# Mutating a minibinder against a Verrucomicrobiota sulfotransferase domain-containing protein

The target was a sulfotransferase domain-containing protein from a Verrucomicrobiota bacterium, possibly a single domain of it.

Target sequence: MLTVWSVDSNDIKTQARSDLLGRRKVERVDFIVAGVQKAGTTAIHDFLAQHPHIALLRDQALHFFDKEENFGSSRTGLCEPDYRILHGNFDPGWRWRVAGEVTADYLYYPRTLERIADYNAKMKLIISLRNPVERAFSQWNMRREKDQEPLEFIDALKRDQEIGIWQGPRGNAYLARSLYAPQLEKVFKLFPREQVFIIKYEDLRADPFALLNCMFDFVGVRRKSGLKNKQRNVGSYSRKLTSAEREYASGIFDEDITKIEALLNWDCSDWRFKSPVSARP

Starting minibinder: MHKKLIERAKEKMSPEDREKFEAVLEEYDSEGGDFSWPQLVGVAGYDSAQRIEDILDEVEAELLAEEAAAA

Nothing was measured: all structures and effects on binding described here were predicted by a model.

## Round 1

The first variant had leucine in place of Met1 and aspartate in place of Leu56. Met1, at the binder's N-terminus, had only grazed the target's Arg95 and Arg97, while Leu56 in helix 4 had packed against Arg95.

The pair was predicted to be harmful, and the starting design remained the parent sequence. No reliable pose emerged. Aspartate might seem a natural partner for arginine, but it may have removed useful nonpolar packing against the long side chain. The effect of Leu1 could not be separated.

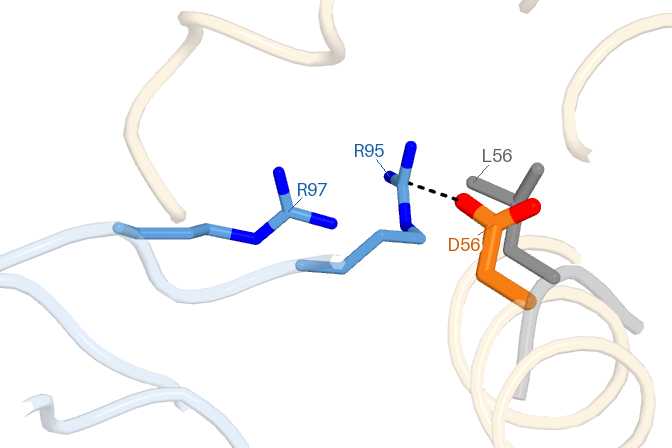
Aspartate in place of Leu56 near the target's Arg95 and Arg97, with the old side chain gray, the new one orange and target residues blue. Dashes in these pictures mark polar contacts in a single prediction; the text follows the consensus of the predictions, so the two can differ.

## Round 2

Serine was tried in place of Asp57. From helix 4, this aspartate had hydrogen-bonded to the target's His53 and formed salt bridges with its Arg95 and Arg222.

The mutation was predicted to be severely damaging and was dropped. The model could not place the variant with confidence. Serine can hydrogen-bond, but it is short and uncharged, so it probably could not hold the arginines as the carboxylate had.

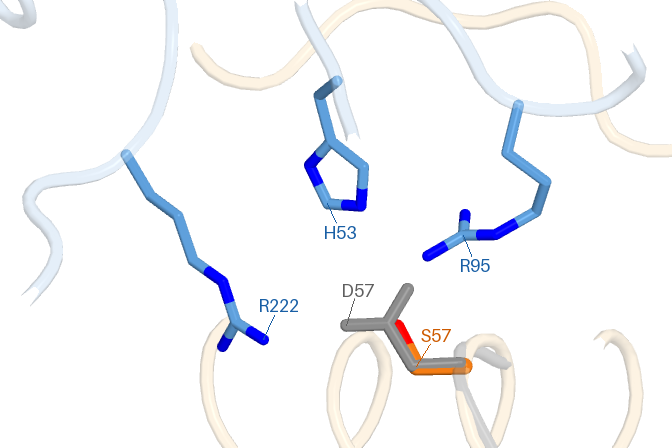
Serine in place of Asp57, laid onto the earlier pose, with the target's His53, Arg95 and Arg222.

## Round 3

This round put methionine in place of Leu5, a helix 1 residue that had rested against the target's Trp94 and Arg95.

The variant outperformed in silico and became the parent sequence. Met5 kept the same partners. Elsewhere, the binder's Glu53 gained a backbone hydrogen bond to Arg95, its Glu60 lost a salt bridge to that arginine, and its Glu67 stopped packing on the target's Leu21. These exchanges did not clearly explain the gain, though flexible, unbranched methionine may have fitted the tryptophan more closely.

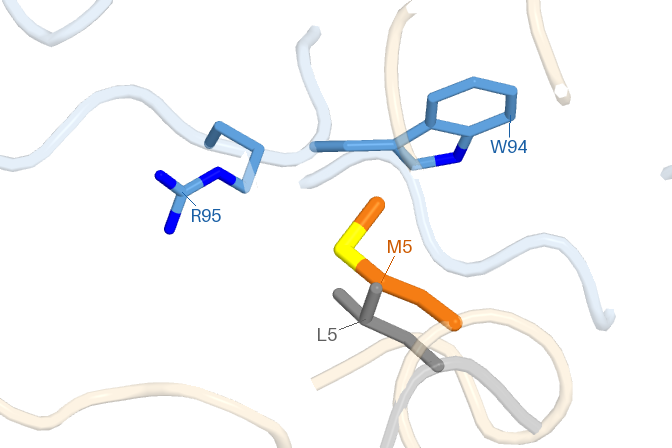
Methionine in place of Leu5, beside the target's Trp94 and Arg95.

## Round 4

Serine in place of Met1 was combined with leucine in place of Met5. Met1 had made only glancing contact with the target's Arg95 and Arg97, and Met5 had packed on its Trp94 and Arg95.

This variant came out behind in the prediction and was discarded. The pose shifted, Ser1 found no steady partner, and Leu5 still lay against Trp94 and Arg95. The binder's Gly33 gained a backbone hydrogen bond to Arg97 and its Glu60 regained the Arg95 salt bridge, while its Glu53 lost the backbone bond to Arg95. The result agreed with a preference for methionine at position 5, although Ser1 may have contributed.

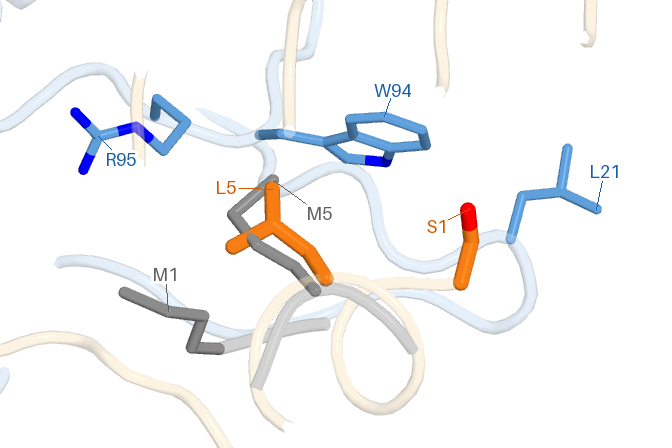
Leucine in place of Met5 and serine in place of Met1, with the old binder laid onto the new pose near the target's Leu21, Trp94 and Arg95.

## Round 5

Next came glutamine in place of Met1 and serine in place of Asp57. In the parent sequence, Met1 had brushed the target's Arg95 and Arg97, while Asp57 had hydrogen-bonded to its His53 and paired with Arg95.

The variant underperformed by a wide margin in silico and was not kept. It had no dependable pose. Serine at 57 had caused a similar loss alone in round 2, making it the likelier cause.

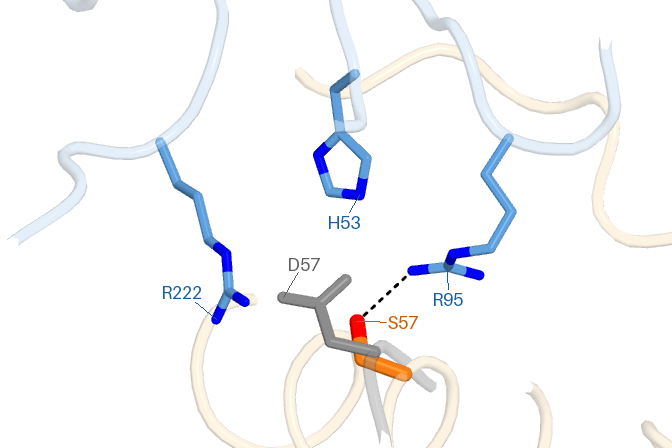
Serine in place of Asp57, with the target's His53, Arg95 and Arg222.

## Round 6

The single mutation was asparagine in place of Gln50, whose side chain had hydrogen-bonded from helix 4 to the target's Arg222.

It was predicted to be advantageous, and Asn50 joined Met5 in the parent sequence. Asn50 bonded to Arg222 through both side chain and backbone. The shorter amide may have suited close approach to the arginine, but Gln50 had made both kinds of bond in the starting design, so the contacts were an incomplete explanation.

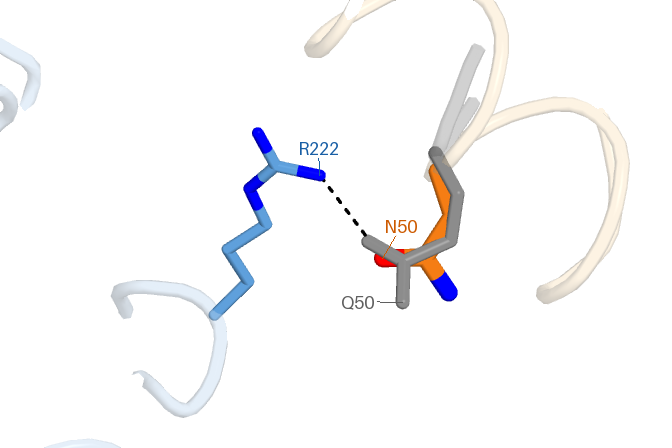
Asparagine in place of Gln50, next to the target's Arg222.

## Round 7

This variant carried valine in place of Phe35 and valine in place of Asp57. Phe35, in a binder loop, had packed on the target's Arg97 and made a backbone hydrogen bond to it. Asp57 had engaged the target's His53, Arg95 and Arg222.

Together they were predicted to be very harmful, and neither was retained. No trustworthy complex was obtained. Valine offers neither charge nor side-chain hydrogen bonding, so the result fitted a need for acid at 57. Losing the aromatic ring at 35 may have added to the cost, but that was not tested separately.

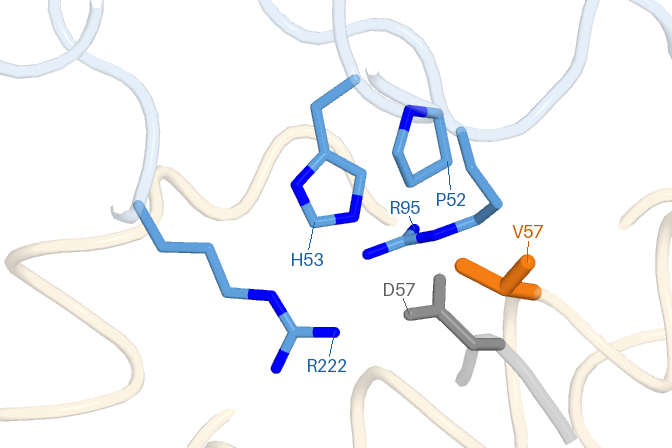
Valine in place of Asp57, with the target's Pro52, His53, Arg95 and Arg222.

## Round 8

Proline in place of Glu31 was paired with aspartate in place of Glu53. The loop residue Glu31 had no steady target contact. Glu53, in helix 4, had formed salt bridges with the target's Arg95 and Arg97, made a backbone hydrogen bond to Arg95 and packed on Arg222.

The mutations were predicted to be tolerated, with no clear gain, so the parent sequence stood. Pro31 also stayed clear of the target. Asp53 preserved the glutamate's interactions and added packing on the target's His53, while the binder's Pro38 lost contact with the target's Gly220. Keeping the negative charge probably made the shorter side chain acceptable.

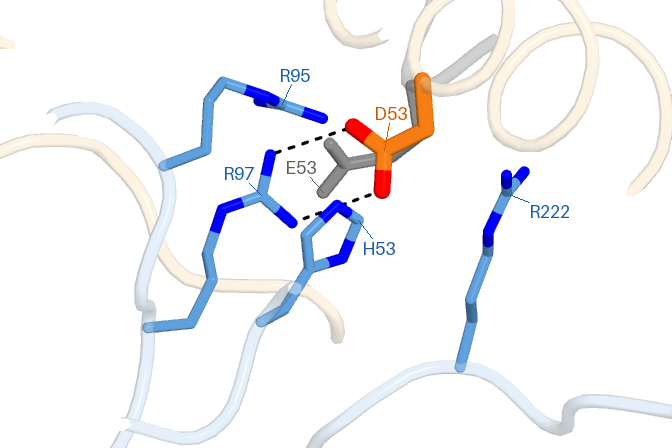
Aspartate in place of Glu53, among the target's His53, Arg95, Arg97 and Arg222.

## Round 9

Helix 4 received glutamine in place of Glu53 and serine in place of Asp54. Glu53 had paired with the target's Arg95 and Arg97 and leaned on its Arg222, with which Asp54 had formed a salt bridge.

The variant came out far behind in the prediction and was set aside. Its placement on the target was uncertain. Glutamine kept roughly the shape of glutamate, but both mutations removed a negative charge, which probably mattered against this arginine cluster. Their individual costs remained unknown.

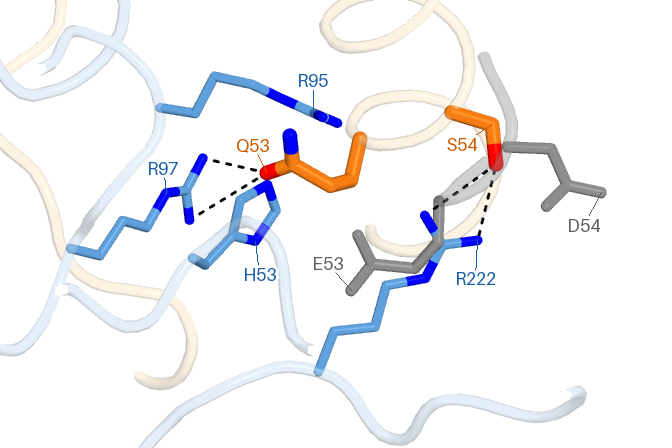
Glutamine in place of Glu53 and serine in place of Asp54, with the target's His53, Arg95, Arg97 and Arg222.

## Round 10

The mutations were alanine in place of Asp54 and serine in place of Asp57. Both aspartates had formed salt bridges with the target's Arg222, and Asp57 had also contacted its Arg95 and His53.

The combination was predicted to be highly damaging, leaving the parent sequence unchanged. Again there was no credible pose, plausibly because Arg222 had lost these acidic partners. Since serine at 57 was already costly alone, the round said little about Asp54 itself.

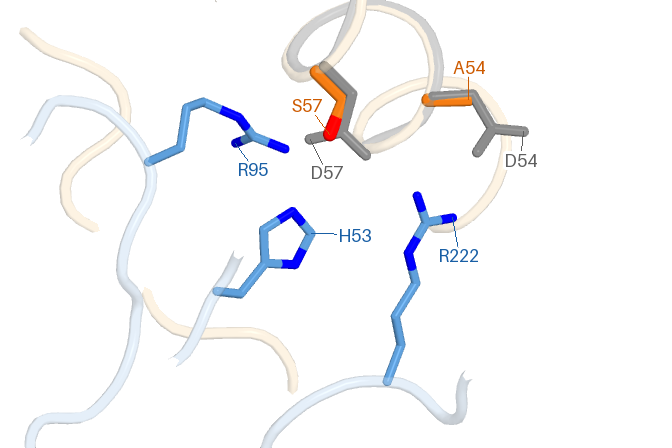
Serine in place of Asp57 and alanine in place of Asp54, laid onto the earlier pose, with the target's His53, Arg95 and Arg222.

## Round 11

Arginine in place of Asn50 came with valine in place of Ile55, both in helix 4. Asn50 had hydrogen-bonded to the target's Arg222, whereas Ile55 had no regular target partner.

This variant underperformed heavily in silico and was abandoned. The model settled on no convincing arrangement. A bulky positive side chain facing Arg222 could have caused repulsion and crowding, although Val55 might also have disturbed the binder's own packing.

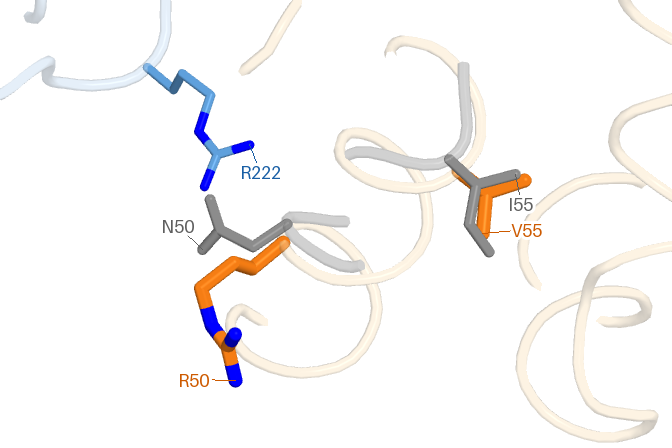
Arginine in place of Asn50 and valine in place of Ile55, with the target's Arg222.

## Round 12

This round introduced tyrosine in place of His2 and leucine in place of Gly33. His2, in helix 1, had hydrogen-bonded to the backbone of the target's Leu21 and packed on its Leu21 and Gly22. Gly33, in a loop, had just skimmed the target's Arg24.

The pair was predicted to be helpful, and both entered the parent sequence. Tyr2 packed on the target's Trp94 and hydrogen-bonded to its backbone, while Leu33 made a backbone hydrogen bond to the target's Arg97. The binder's Met1 now packed on Trp94, and its Glu60 traded Trp94 packing for a salt bridge with Arg95. The binder's Asp34 lost its salt bridge to Arg24, and its Glu53 lost the backbone bond to Arg95. Tyrosine's ring and hydroxyl plausibly suited the Trp94 loop, but neither mutation could be credited alone.

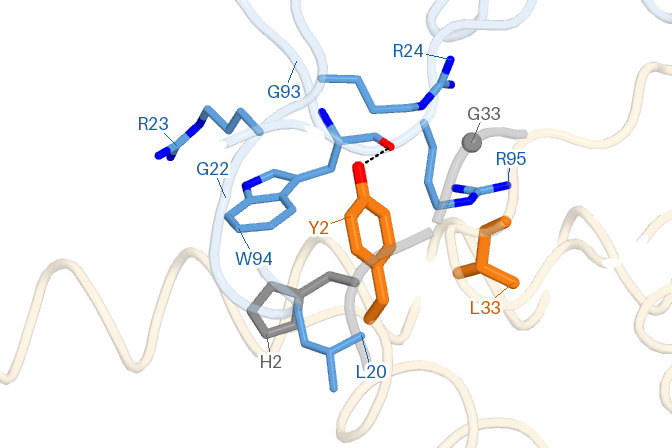
Tyrosine in place of His2 and leucine in place of Gly33, with target residues including Arg24, Trp94 and Arg95.

## Round 13

Glutamine in place of Met1 was tested with leucine in place of Pro38. Met1 had packed on the target's Trp94, and Pro38 in helix 3 had lain just within reach of its Gly220.

The variant came out behind in the prediction and was not adopted. Gln1 only grazed Trp94 and Leu38 made no lasting contact, though the binder's Glu60 resumed packing on Trp94. Polar glutamine may have covered the tryptophan less well, or losing proline may have altered helix 3.

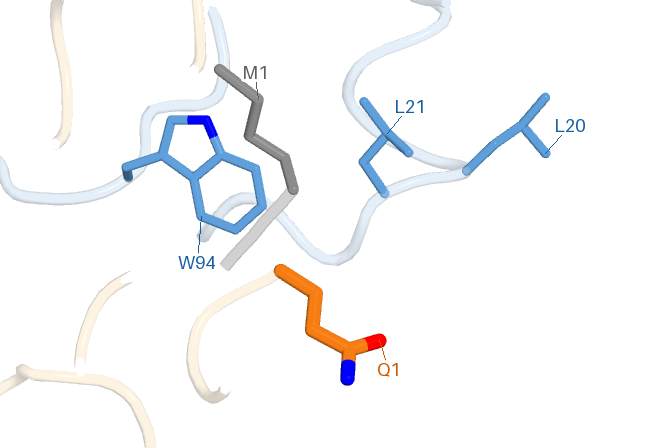
Glutamine in place of Met1, near the target's Leu20, Leu21 and Trp94.

## Round 14

The binder received tryptophan in place of Tyr2, which had packed on the target's Trp94 and hydrogen-bonded to its backbone.

The mutation was predicted to be harmful, so Tyr2 stayed. Trp2 packed on the target's Gly22, Arg24 and Trp94, and the binder's Glu60 and Leu63 gained packing on Trp94, but the hydrogen bond disappeared. Broader contact apparently did not make up for a well-placed hydroxyl.

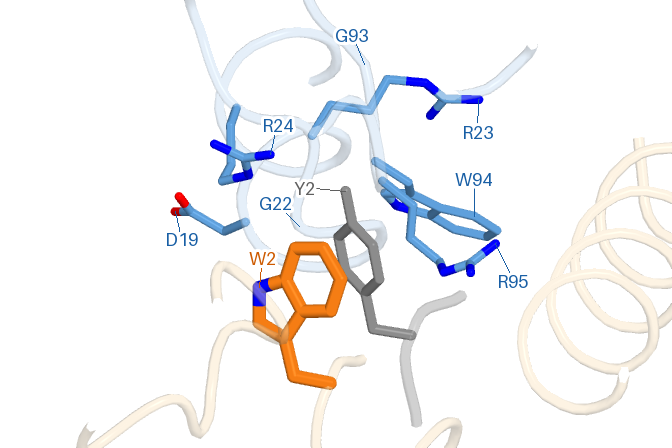
Tryptophan in place of Tyr2, with target residues including Gly22, Arg24 and Trp94.

## Round 15

Proline in place of Glu31 and aspartate in place of Glu53 were tried again, now alongside Tyr2 and Leu33. Glu31 still had no steady partner. Glu53 had packed on the target's His53 and Arg222 and formed salt bridges with its Arg95 and Arg97.

This time the variant outperformed in silico, and both mutations were kept. Asp53 retained the same contacts, while Pro31 packed on the target's Thr14, Arg17, Ser18 and Leu21. The binder's Tyr2 gained packing on Ser18 and Leu21, and its Lys3 on the target's Asp19, although Leu33 lost its bond to Arg97. The contrast with round 8 suggested that Tyr2, Leu33 or both had helped the proline's loop reach the target's helix. The separate contributions of Pro31 and Asp53 remained unresolved.

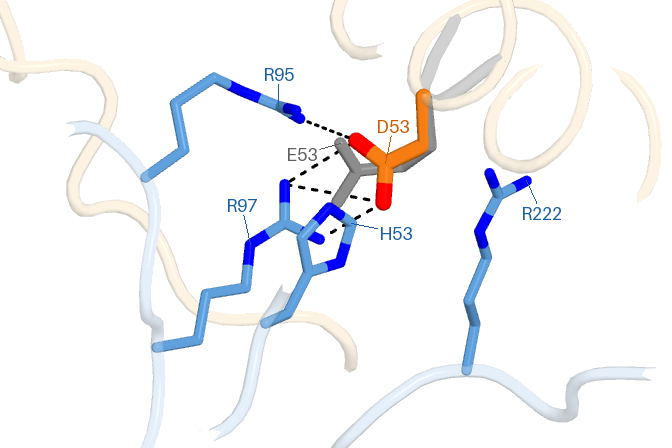
Aspartate in place of Glu53, with the old binder laid onto the new pose near the target's His53, Arg95, Arg97 and Arg222.

## The resulting design

The round 15 variant was the best overall. Carrying Tyr2, Met5, Pro31, Leu33, Asn50 and Asp53, it came out far ahead of the starting design in the prediction, with a confidently modelled interface.

Final minibinder: MYKKMIERAKEKMSPEDREKFEAVLEEYDSPGLDFSWPQLVGVAGYDSANRIDDILDEVEAELLAEEAAAA

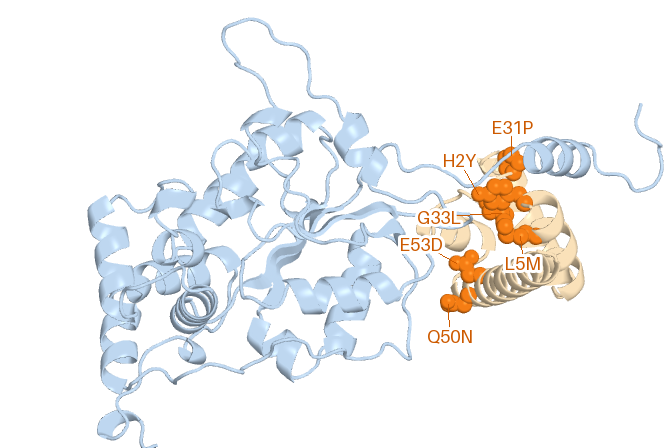
The whole final complex, with the target pale blue, the binder pale orange and side chains that differ from the start as orange spheres.

## What the predictions favored

Above all, the predictions favored an acidic face on binder helix 4 against the target's Arg95, Arg97 and Arg222. Asp57 had the clearest support. Position 53 accepted either acid, and Asp54 and Glu60 supplied further salt bridges. Nearby, the short, neutral amide of Asn50 suited Arg222, while Leu56 and Phe35 packed on Arg95 and Arg97, respectively.

Around the target's Trp94, the favored binder had methionine at positions 1 and 5 and a hydrogen-bonding tyrosine at 2. In that setting, Pro31 extended the modelled interface to the target helix around Ser18. The binder's Lys3, Lys10 and Asp29 also paired with the target's Asp19, Asp11 and Arg17, respectively, though none was varied.

The predictions argued against removing the charge at binder position 57, neutralizing 53 and 54 together, or enlarging Tyr2 to tryptophan. Arginine at 50, aspartate at 56 and polar residues at 1 also looked unfavorable, but each was seen only alongside another mutation.